The target is a cAMP-binding protein from Rhodospirillales.

Target sequence: MSDTAGTPGLQRVFPRGTVIFKEGDTGHEAYLLQQGTVRIFKTTAGRKITIGRVWPFQVFGEMALLDDSPRMATALVDDDATCLVLTKEAIRTMMDQAPPGLNTLIQSLLATIRELGDDLADARSSLADHGVE

Starting minibinder sequence: QPPPPSPGQLMALMMFLMLILNQLFRLVRLLFQLRRRRRRREGGEDEEEEEEEEEEEEEFQELQREMMKEFMEFMRRLQEEAEEEEEEERR

This is the structural model for those sequences.
Amino acid sequence: MSDTAGTPGLQRVFPRGTVIFKEGDTGHEAYLLQQGTVRIFKTTAGRKITIGRVWPFQVFGEMALLDDSPRMATALVDDDATCLVLTKEAIRTMMDQAPPGLNTLIQSLLATIRELGDDLADARSSLADHGVE
Amino acid sequence: QPPPPSPGQLMALMMFLMLILNQLFRLVRLLFQLRRRRRRREGGEDEEEEEEEEEEEEEFQELQREMMKEFMEFMRRLQEEAEEEEEEERR
């Protein structure tokens, strides 16, 4: 029996206020949110700028594992969260088994997402600094 | 011609497609947020347009939730069909 492909990952519970990972850290695992909410923010010019939120049935923390880069942003639990853990090894297996075209596609998406996330954080930080824009 | 994927390989591919879908939704949300931010800077003064954009974002988030639920249900059915085929081949 193939128990690796059919076995769900480890489940974790994070209380409200937990920082699951910080911008700049090396990523070791990603998460599928099953319950709760998570806020995603970047620190720009000394300020915490929200660039997104994670709702149930969404994956987060996977970008650092997909392109082997530092965490793009900080993940903070807003409402008690229950997550399914996706290990780096599981994600690497998915990438190794995927057609090369899909790997190229996801890498292009990640690069664009990182650029737009930086743009959004800069724009919101600039507005907060001057009260205009 | 490559051999047909095993059930484990098929499940891994479908999980990877789920990750791609997750990235596409994230991209679209960032574009919504940047469009709203840019419109305000370029003289977007209309509060009704801001409310319409917020409704669009809420509808989009609901769409993502519904599509992800349907995707996970499809994955569950695919797993069941693969298990049934393996049982028949063993007979």
């Amino acid at each position: 029996m193939s128990d690796t492909a059919g076995t769900p990952g480890l489940q974790r519970v994070f209380p409200r206020g937990t920082v699951i990972f910080k911008e700049g850290d090396t990523g070791h695992e990603a998460y599928l949110l099953q319950q709760g909410t998570v806020r995603i923010f970047k620190t720009t010019a000394g300020r915490k700028i929200t660039i997104g939120r994670v709702w149930p049935f969404q994956v987060f923390g996977e970008m650092a594992l997909l392109d082997d880069s530092p965490r793009m942003a900080t993940a903070l639990v807003d409402d008690d969260a229950t997550c399914l853990v996706l290990t780096k090894e599981a994600i690497r297996t998915m990438m190794d088994q995927a057609p090369p075209g899909l790997n190229t596609l996801i890498q292009s998406l990640l690069a664009t997402i990182r650029e737009l996330g930086d743009d959004l954080a800069d724009a919101r930080s600039s507005l907060a600094d001057h009260g205009v824009e | 011609q490559p051999p047909p994927p095993s059930p484990g390989q098929l499940m891994a591919l479908m999980m990877f497609l789920m990750l791609i879908l997750n990235q596409l939704f994230r991209l679209v949300r960032l574009l919504f947020q940047l469009r709203r931010r840019r419109r305000r800077r370029e003289g977007g003064e209309d509060e009704e347009e801001e409310e319409e954009e917020e409704e669009e974002e809420e509808e989009f988030q609901e769409l993502q939730r519904e599509m992800m639920k349907e995707f996970m249900e499809f994955m569950r059915r695919l797993q069941e069909e693969a298990e049934e085929e393996e049982e028949e081949e063993r007979r």

Nothing here was measured experimentally; all structures and binding effects are computational predictions.

The starting design is the initial reference. The first variant carries Arg41Leu in the binder's first helix, where the arginine only grazes the target's Glu133. With this mutation, the predicted interaction is essentially undisturbed. The leucine brushes the target's Leu127 instead, while binder Leu27 and Met72 lose contact with target Thr112 and Phe57, respectively. Position 41 appears too peripheral to matter much, and the reference is retained.

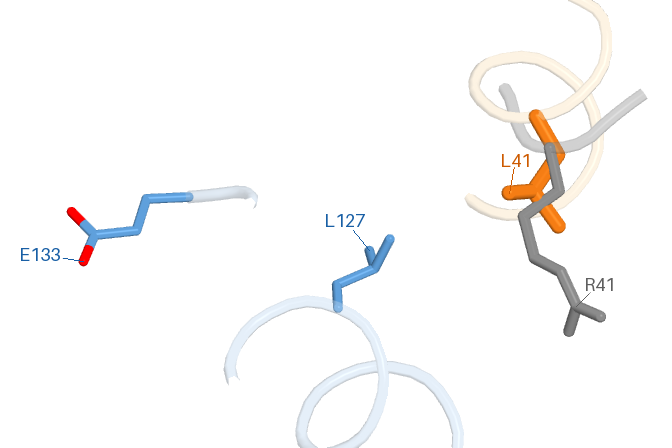
Arg41Leu beside target Leu127 and Glu133, with the old side chain gray, the new one orange and target residues blue. These views use one predicted model apiece and draw its polar contacts as dashes; the discussion ignores those that don't recur across predictions.

Leu19Phe enlarges a first-helix residue that rests against Val59, on a strand of the target. The model suggests that this leaves affinity far lower than before. No reliable bound arrangement emerges, but a rigid aromatic ring plausibly needs more room than the site offers.

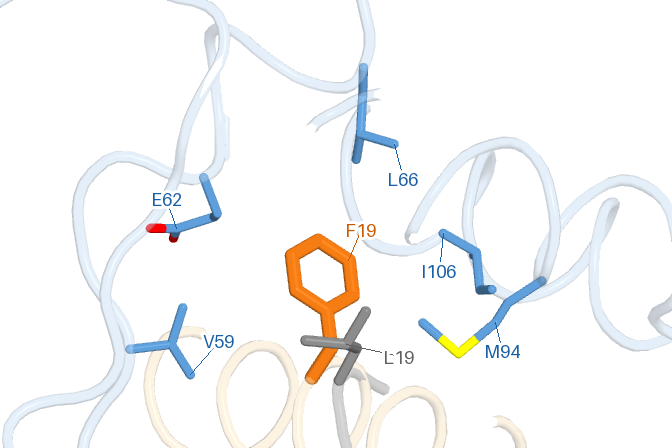
Leu19Phe near target Val59, Glu62, Leu66, Met94 and Ile106.

Leu19Ala shortens the same side chain, the partner of target Val59, to a methyl group. Introduced into the binder, it gives a severely compromised predicted affinity. The complex is again uncertain. Alanine probably leaves hydrophobic space unfilled, so the two results together point to a need for intermediate size. Leu19 stays.

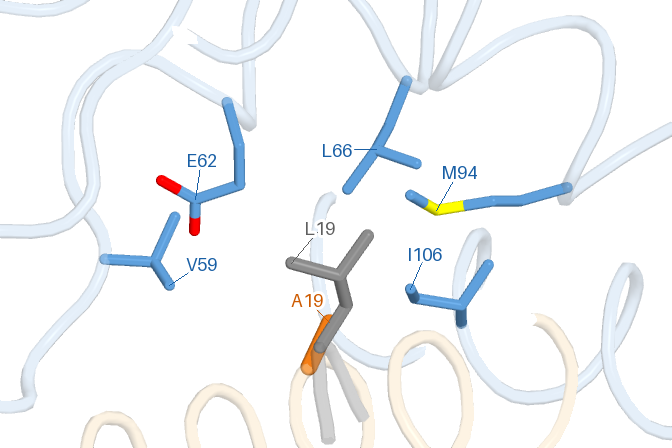
Leu19Ala, overlaid on the reference pose, near target Val59, Leu66 and Met94.

Arg90Glu reverses a charge at the end of the binder's second helix, where the arginine has no lasting contact with the target. This variant is expected to bind on par with the reference. The glutamate also finds no partner, which likely explains the indifference, although binder Met72 slips off target Phe57. The mutation is not kept.

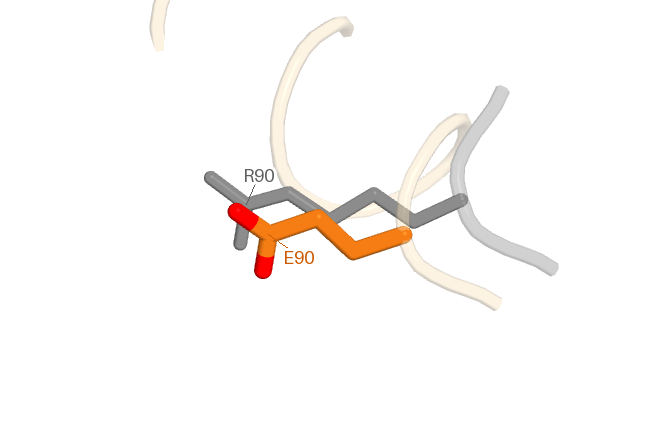
Arg90Glu, with no target residue close enough to be drawn.

The next variant is Ala12Val/Leu30Phe/Gln61Glu. In the reference, Ala12 skims the target's Met94 and Gln97, Leu30 lies against its helical Ile113, Leu116 and Gly117, and Gln61, on the binder's second helix, meets its Trp55. The variant's predicted binding falls far below that of the reference, and it cannot be placed reliably. Crowding by phenylalanine against the target helix is one possibility, but the three effects cannot be separated.

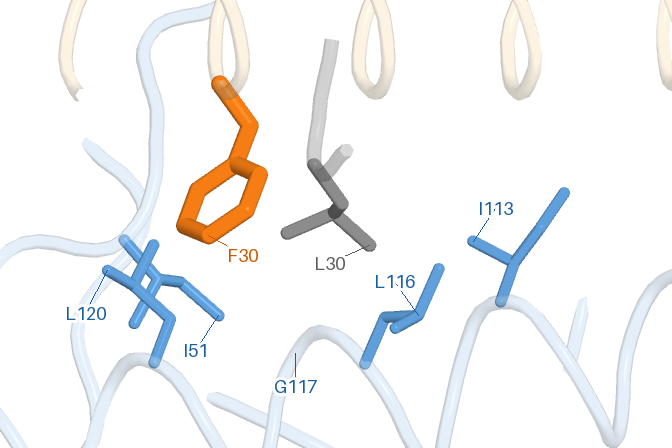
Leu30Phe among target Ile51, Ile113, Leu116, Gly117 and Leu120.

Gly8His/Phe16His/Gln23Val alters three first-helix positions. Gly8 hardly reaches the target's Gln97, whereas Phe16 nestles among its Met94, Met95, Ala98, Leu102, Asn103 and Ile106. Gln23 hydrogen-bonds to the target's Glu62 and adjoins its Ile106, Leu109, Leu110 and Ile113. Due to these mutations, the predicted interaction is badly undermined, leaving no dependable structure. Histidine is polar for so oily a pocket and valine cannot supply glutamine's hydrogen bond, so either could contribute.

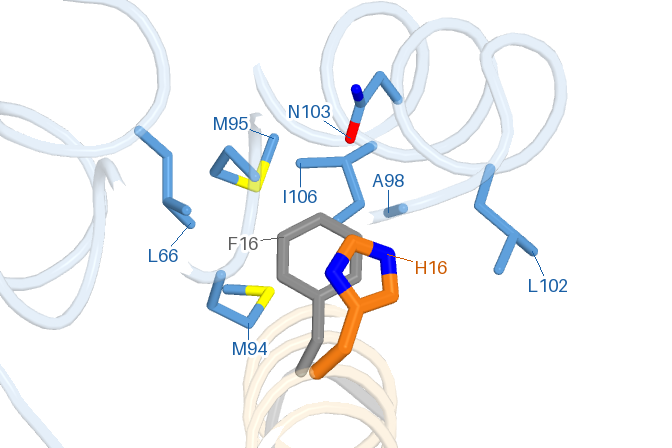
Phe16His among target Met94, Met95, Leu102, Asn103 and Ile106.

Leu13Phe/Arg29Ser/Arg41Gln replaces first-helix residues that make only glancing contacts: Leu13 with the target's Pro99 and Leu102, Arg29 with its Arg53 and Gln58, and Arg41 with its Glu133. The model suggests that affinity stays about where it was. Phe13 settles more firmly on the same partners, Ser29 has no steady partner, and Gln41 brushes target Leu127. These edge positions seem permissive, unless their effects cancel, and the reference stands.

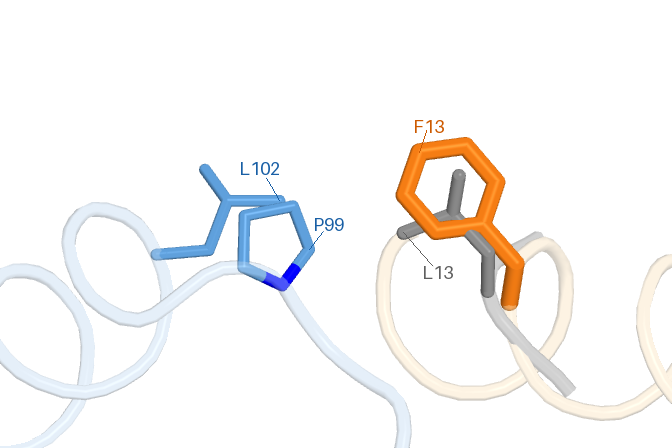
Leu13Phe beside target Pro99 and Leu102.

Met68Ile changes a second-helix residue that leans on the target's Phe57. Introduced into the binder, it sharply compromises the predicted affinity. Without a trustworthy pose the cause is uncertain, but a flexible methionine may fit against the ring in a way that the shorter, β-branched isoleucine cannot. The methionine is retained.

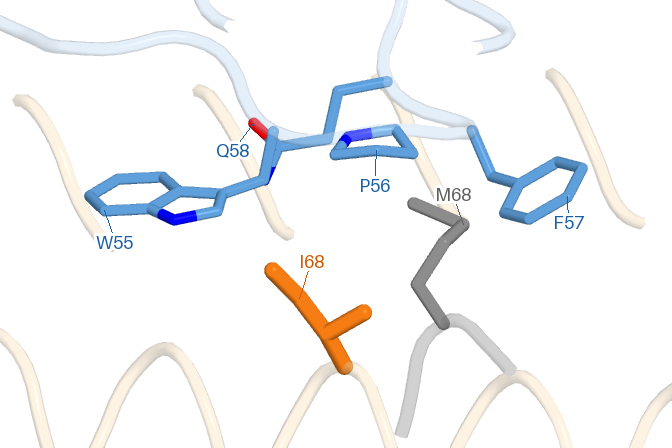
Met68Ile near target Trp55, Pro56, Phe57 and Gln58.

Ile20Leu/Gln61Arg/Met72Leu spans both binder helices. Ile20 contacts the target's Leu102 and Ile106, Gln61 its Trp55, and Met72 its Leu32 and Phe57. This variant is predicted to show stronger binding than the reference. Leu20 keeps target Ile106 and exchanges Leu102 for Leu105, while Arg61 and Leu72 keep their predecessors' partners. Elsewhere, binder Ala12, Leu19 and Gln23 draw against target Gln97, Met94 and Glu62, respectively, and binder Leu27 leaves target Thr112. The first helix may be better seated, and arginine is well suited to lying against a tryptophan ring, but no single mutation can be credited. All three are carried forward as the new reference.

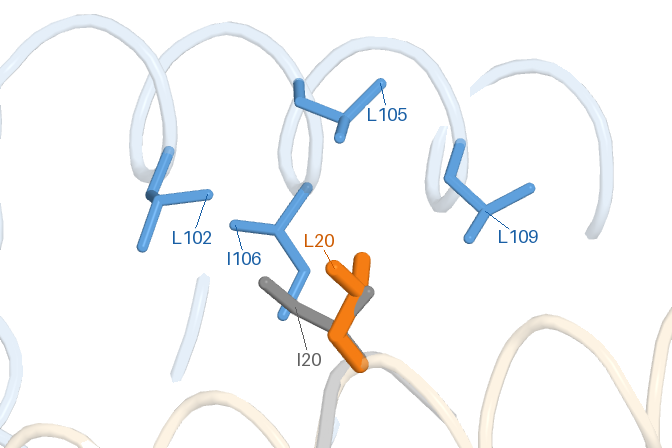
Ile20Leu among target Leu102, Leu105, Ile106 and Leu109.

Phe16Trp enlarges the ring that now sits among the target's Met94, Ala98, Leu102, Asn103 and Ile106. The variant is predicted to underperform the reference by a wide margin. Tryptophan keeps target Ile106, reaches Met95 and Leu110, and hydrogen-bonds to Asn103, but binder Leu20 loses target Leu105 and Ile106, and binder Gln23 also loses Ile106. The bulkier ring seems to gain its own contacts by displacing its neighbors, and it is discarded.

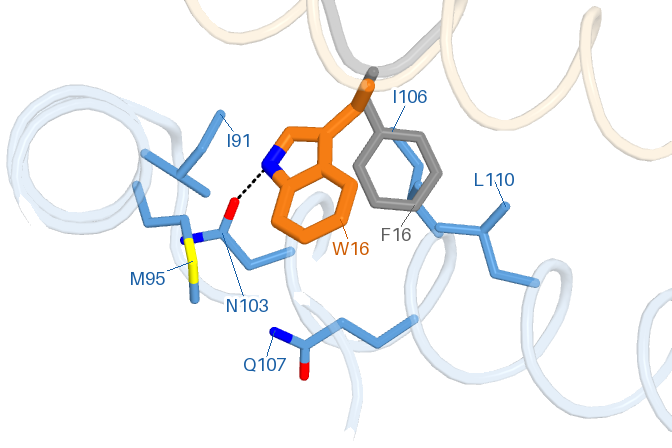
Phe16Trp, with the reference overlaid on the new pose, near target Met95, Asn103, Ile106 and Leu110.

In Leu19Tyr/Gln23Gly/Gln79Trp, the outgoing Leu19 touches the target's Val59 and Met94, Gln23 hydrogen-bonds to its Glu62 beside Ile106, Leu109 and Leu110, and the second-helix Gln79 has no steady partner. Due to this combination, the predicted interaction is greatly weakened, and the binder's placement becomes uncertain. Tyrosine may crowd the site as phenylalanine seemed to, while glycine removes a hydrogen bond and tends to destabilize helices. Their shares are unresolved.

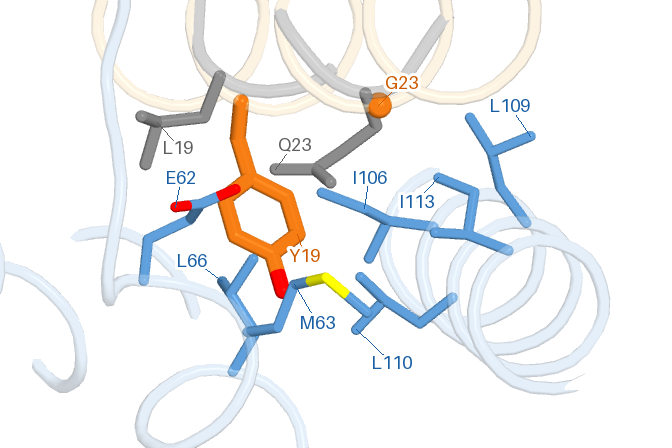
Leu19Tyr and Gln23Gly, overlaid on the reference pose, near target Glu62, Leu66, Ile106 and Leu110.

Arg37Ala truncates a first-helix residue that lies against the target's Leu127 and its likewise positive Arg124. The model suggests that this leaves affinity higher than before. Alanine only lightly contacts target Ala123 and Leu127, and binder Leu27 regains target Thr112. Relief of charge repulsion probably outweighs the lost packing. This variant becomes the reference.

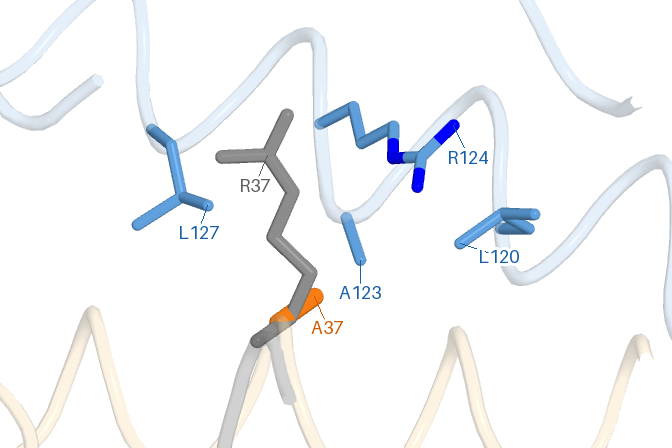
Arg37Ala near target Leu120, Ala123, Arg124 and Leu127.

Arg26Lys modifies a first-helix residue that forms a salt bridge with the target's Glu62, hydrogen-bonds to its Val59 backbone, and rests on its Met63 and Ile113. Introduced into the binder, it leaves the predicted affinity roughly conserved. Lysine preserves the salt bridge and the packing, though the backbone bond disappears, as does the contact of binder Gln23 with target Ile113. A positive charge on a long side chain appears sufficient. The reference keeps its arginine.

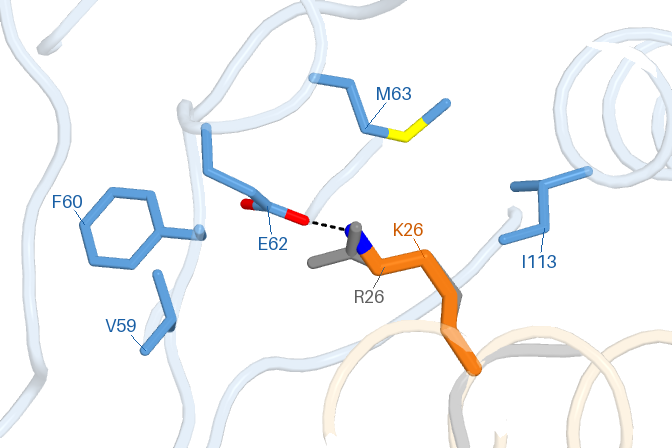
Arg26Lys near target Val59, Glu62, Met63 and Ile113.

Phe16Tyr/Asn22His/Gln23Asp changes the ring beside the target's Met94, Leu102 and Ile106, together with two binder amides that hydrogen-bond to the target's Glu62. Asn22 also bonds to the backbone of target Val59. This variant is expected to bind much more weakly than the reference, and it yields no credible complex. Aspartate could repel Glu62, histidine could disrupt the hydrogen bonds, and tyrosine brings a hydroxyl into a largely nonpolar pocket, but none is tested alone.

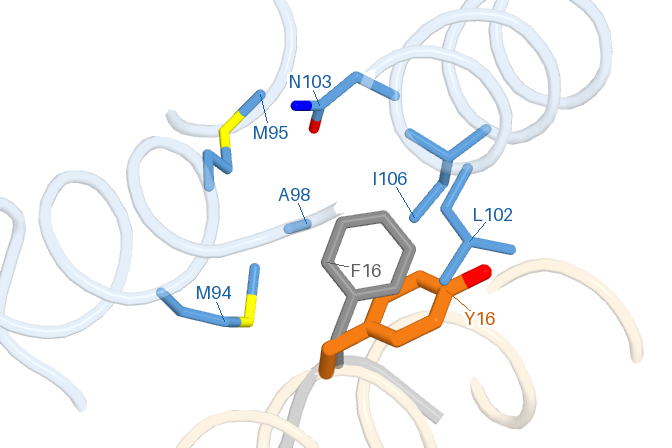
Phe16Tyr, overlaid on the reference pose, among target Met94, Leu102, Asn103 and Ile106.

Ala12His/Leu19Ile/Arg26Lys revisits three positions: Ala12 touches the target's Gln97, Leu19 its Val59 and Met94, and Arg26 pairs with its Glu62. The variant's predicted binding parallels that of the reference. His12 reaches target Thr93 and Met94 and hydrogen-bonds to Gln97, Ile19 trades target Val59 for Leu66, and Lys26 keeps the salt bridge without the backbone bond. Binder Asn22 loses its bond to target Glu62, and binder Gln23 leaves target Ile113. Tolerance of isoleucine in this setting fits a preference for medium aliphatic residues at position 19. The reference is unchanged.

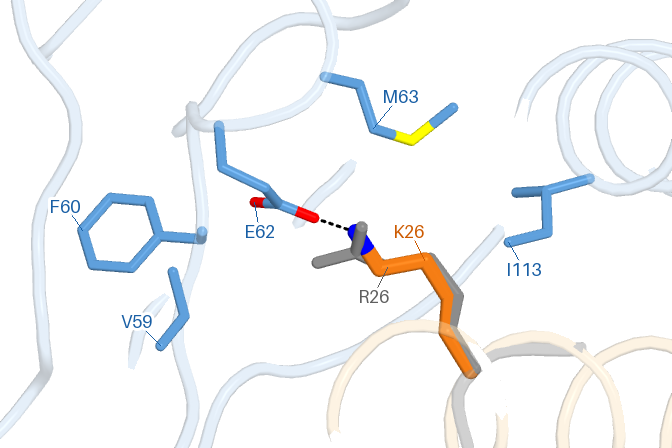
Arg26Lys near target Val59, Phe60, Glu62, Met63 and Ile113.

Leu13Met/Leu27Gln/Arg41Lys replaces residues that respectively graze the target's Leu102, lie against its Thr112 and Ile113, and contact its Leu127. Due to these mutations, the predicted interaction is severely undermined, with no well-defined pose. Since positions 13 and 41 accepted other changes, suspicion falls on the polar glutamine facing a hydrophobic stretch of target helix, although this remains an inference.

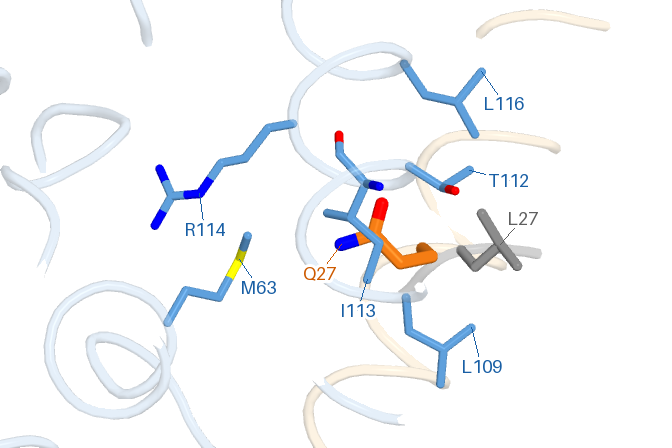
Leu27Gln, overlaid on the reference pose, near target Leu109, Thr112, Ile113 and Leu116.

Ala12His alone replaces the small residue beside the target's Gln97. The model suggests that affinity remains about where it was. Histidine again contacts target Thr93, Met94 and Gln97 and hydrogen-bonds to the last, while binder Leu27 loses target Thr112. The added contacts bring no evident benefit, perhaps because they lie at the rim, and the mutation is not adopted.

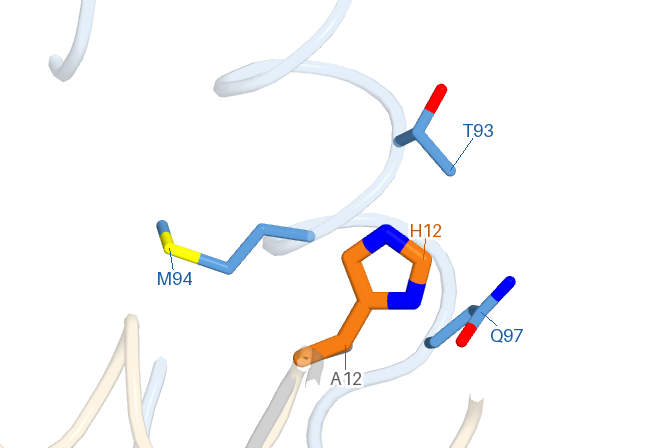
Ala12His beside target Thr93, Met94 and Gln97.

The best design overall is therefore Ile20Leu/Arg37Ala/Gln61Arg/Met72Leu. Its interface is modelled with confidence, and it is predicted to bind far better than the starting design.

Final sequence: QPPPPSPGQLMALMMFLMLLLNQLFRLVRLLFQLRRARRRREGGEDEEEEEEEEEEEEEFRELQREMMKEFLEFMRRLQEEAEEEEEEERR

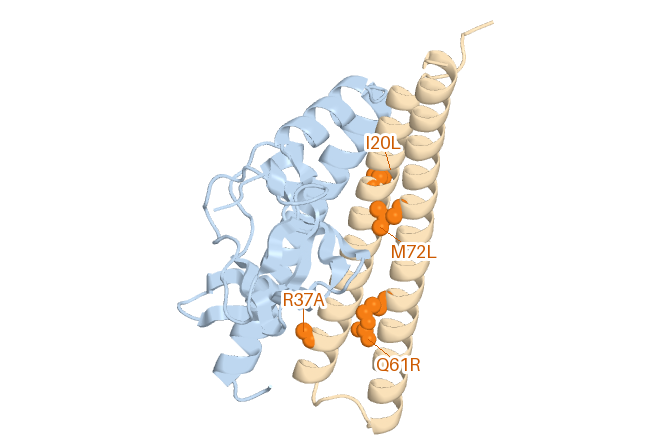
The final complex, with the target pale blue, the binder pale orange and side chains that differ from the start as orange spheres.

The predictions favor a closely fitted hydrophobic face on the binder's first helix: phenylalanine at 16, a medium aliphatic residue at 19, and leucines at 20, 27 and 30, covering the target from Val59 and Met94 to Ile106, Ile113 and Leu116. Within this face, the target's Glu62 is met by hydrogen-bonding amides at binder positions 22 and 23 and by arginine or lysine at 26. On the second helix, the predictions favor methionine at 68 against target Phe57, with Arg61 and Leu72 supported only jointly with Leu20. A small neutral residue is preferred at 37, while binder positions 12, 13, 29, 41 and 90 appear tolerant.

The features to avoid are a positive charge beside the target's Arg124, tryptophan at binder position 16, an aromatic ring or alanine at 19, and isoleucine at 68. On the less direct evidence of combined mutations, the predictions also disfavor polar groups at 16 and 27, added bulk at 30, and replacement of Gln23.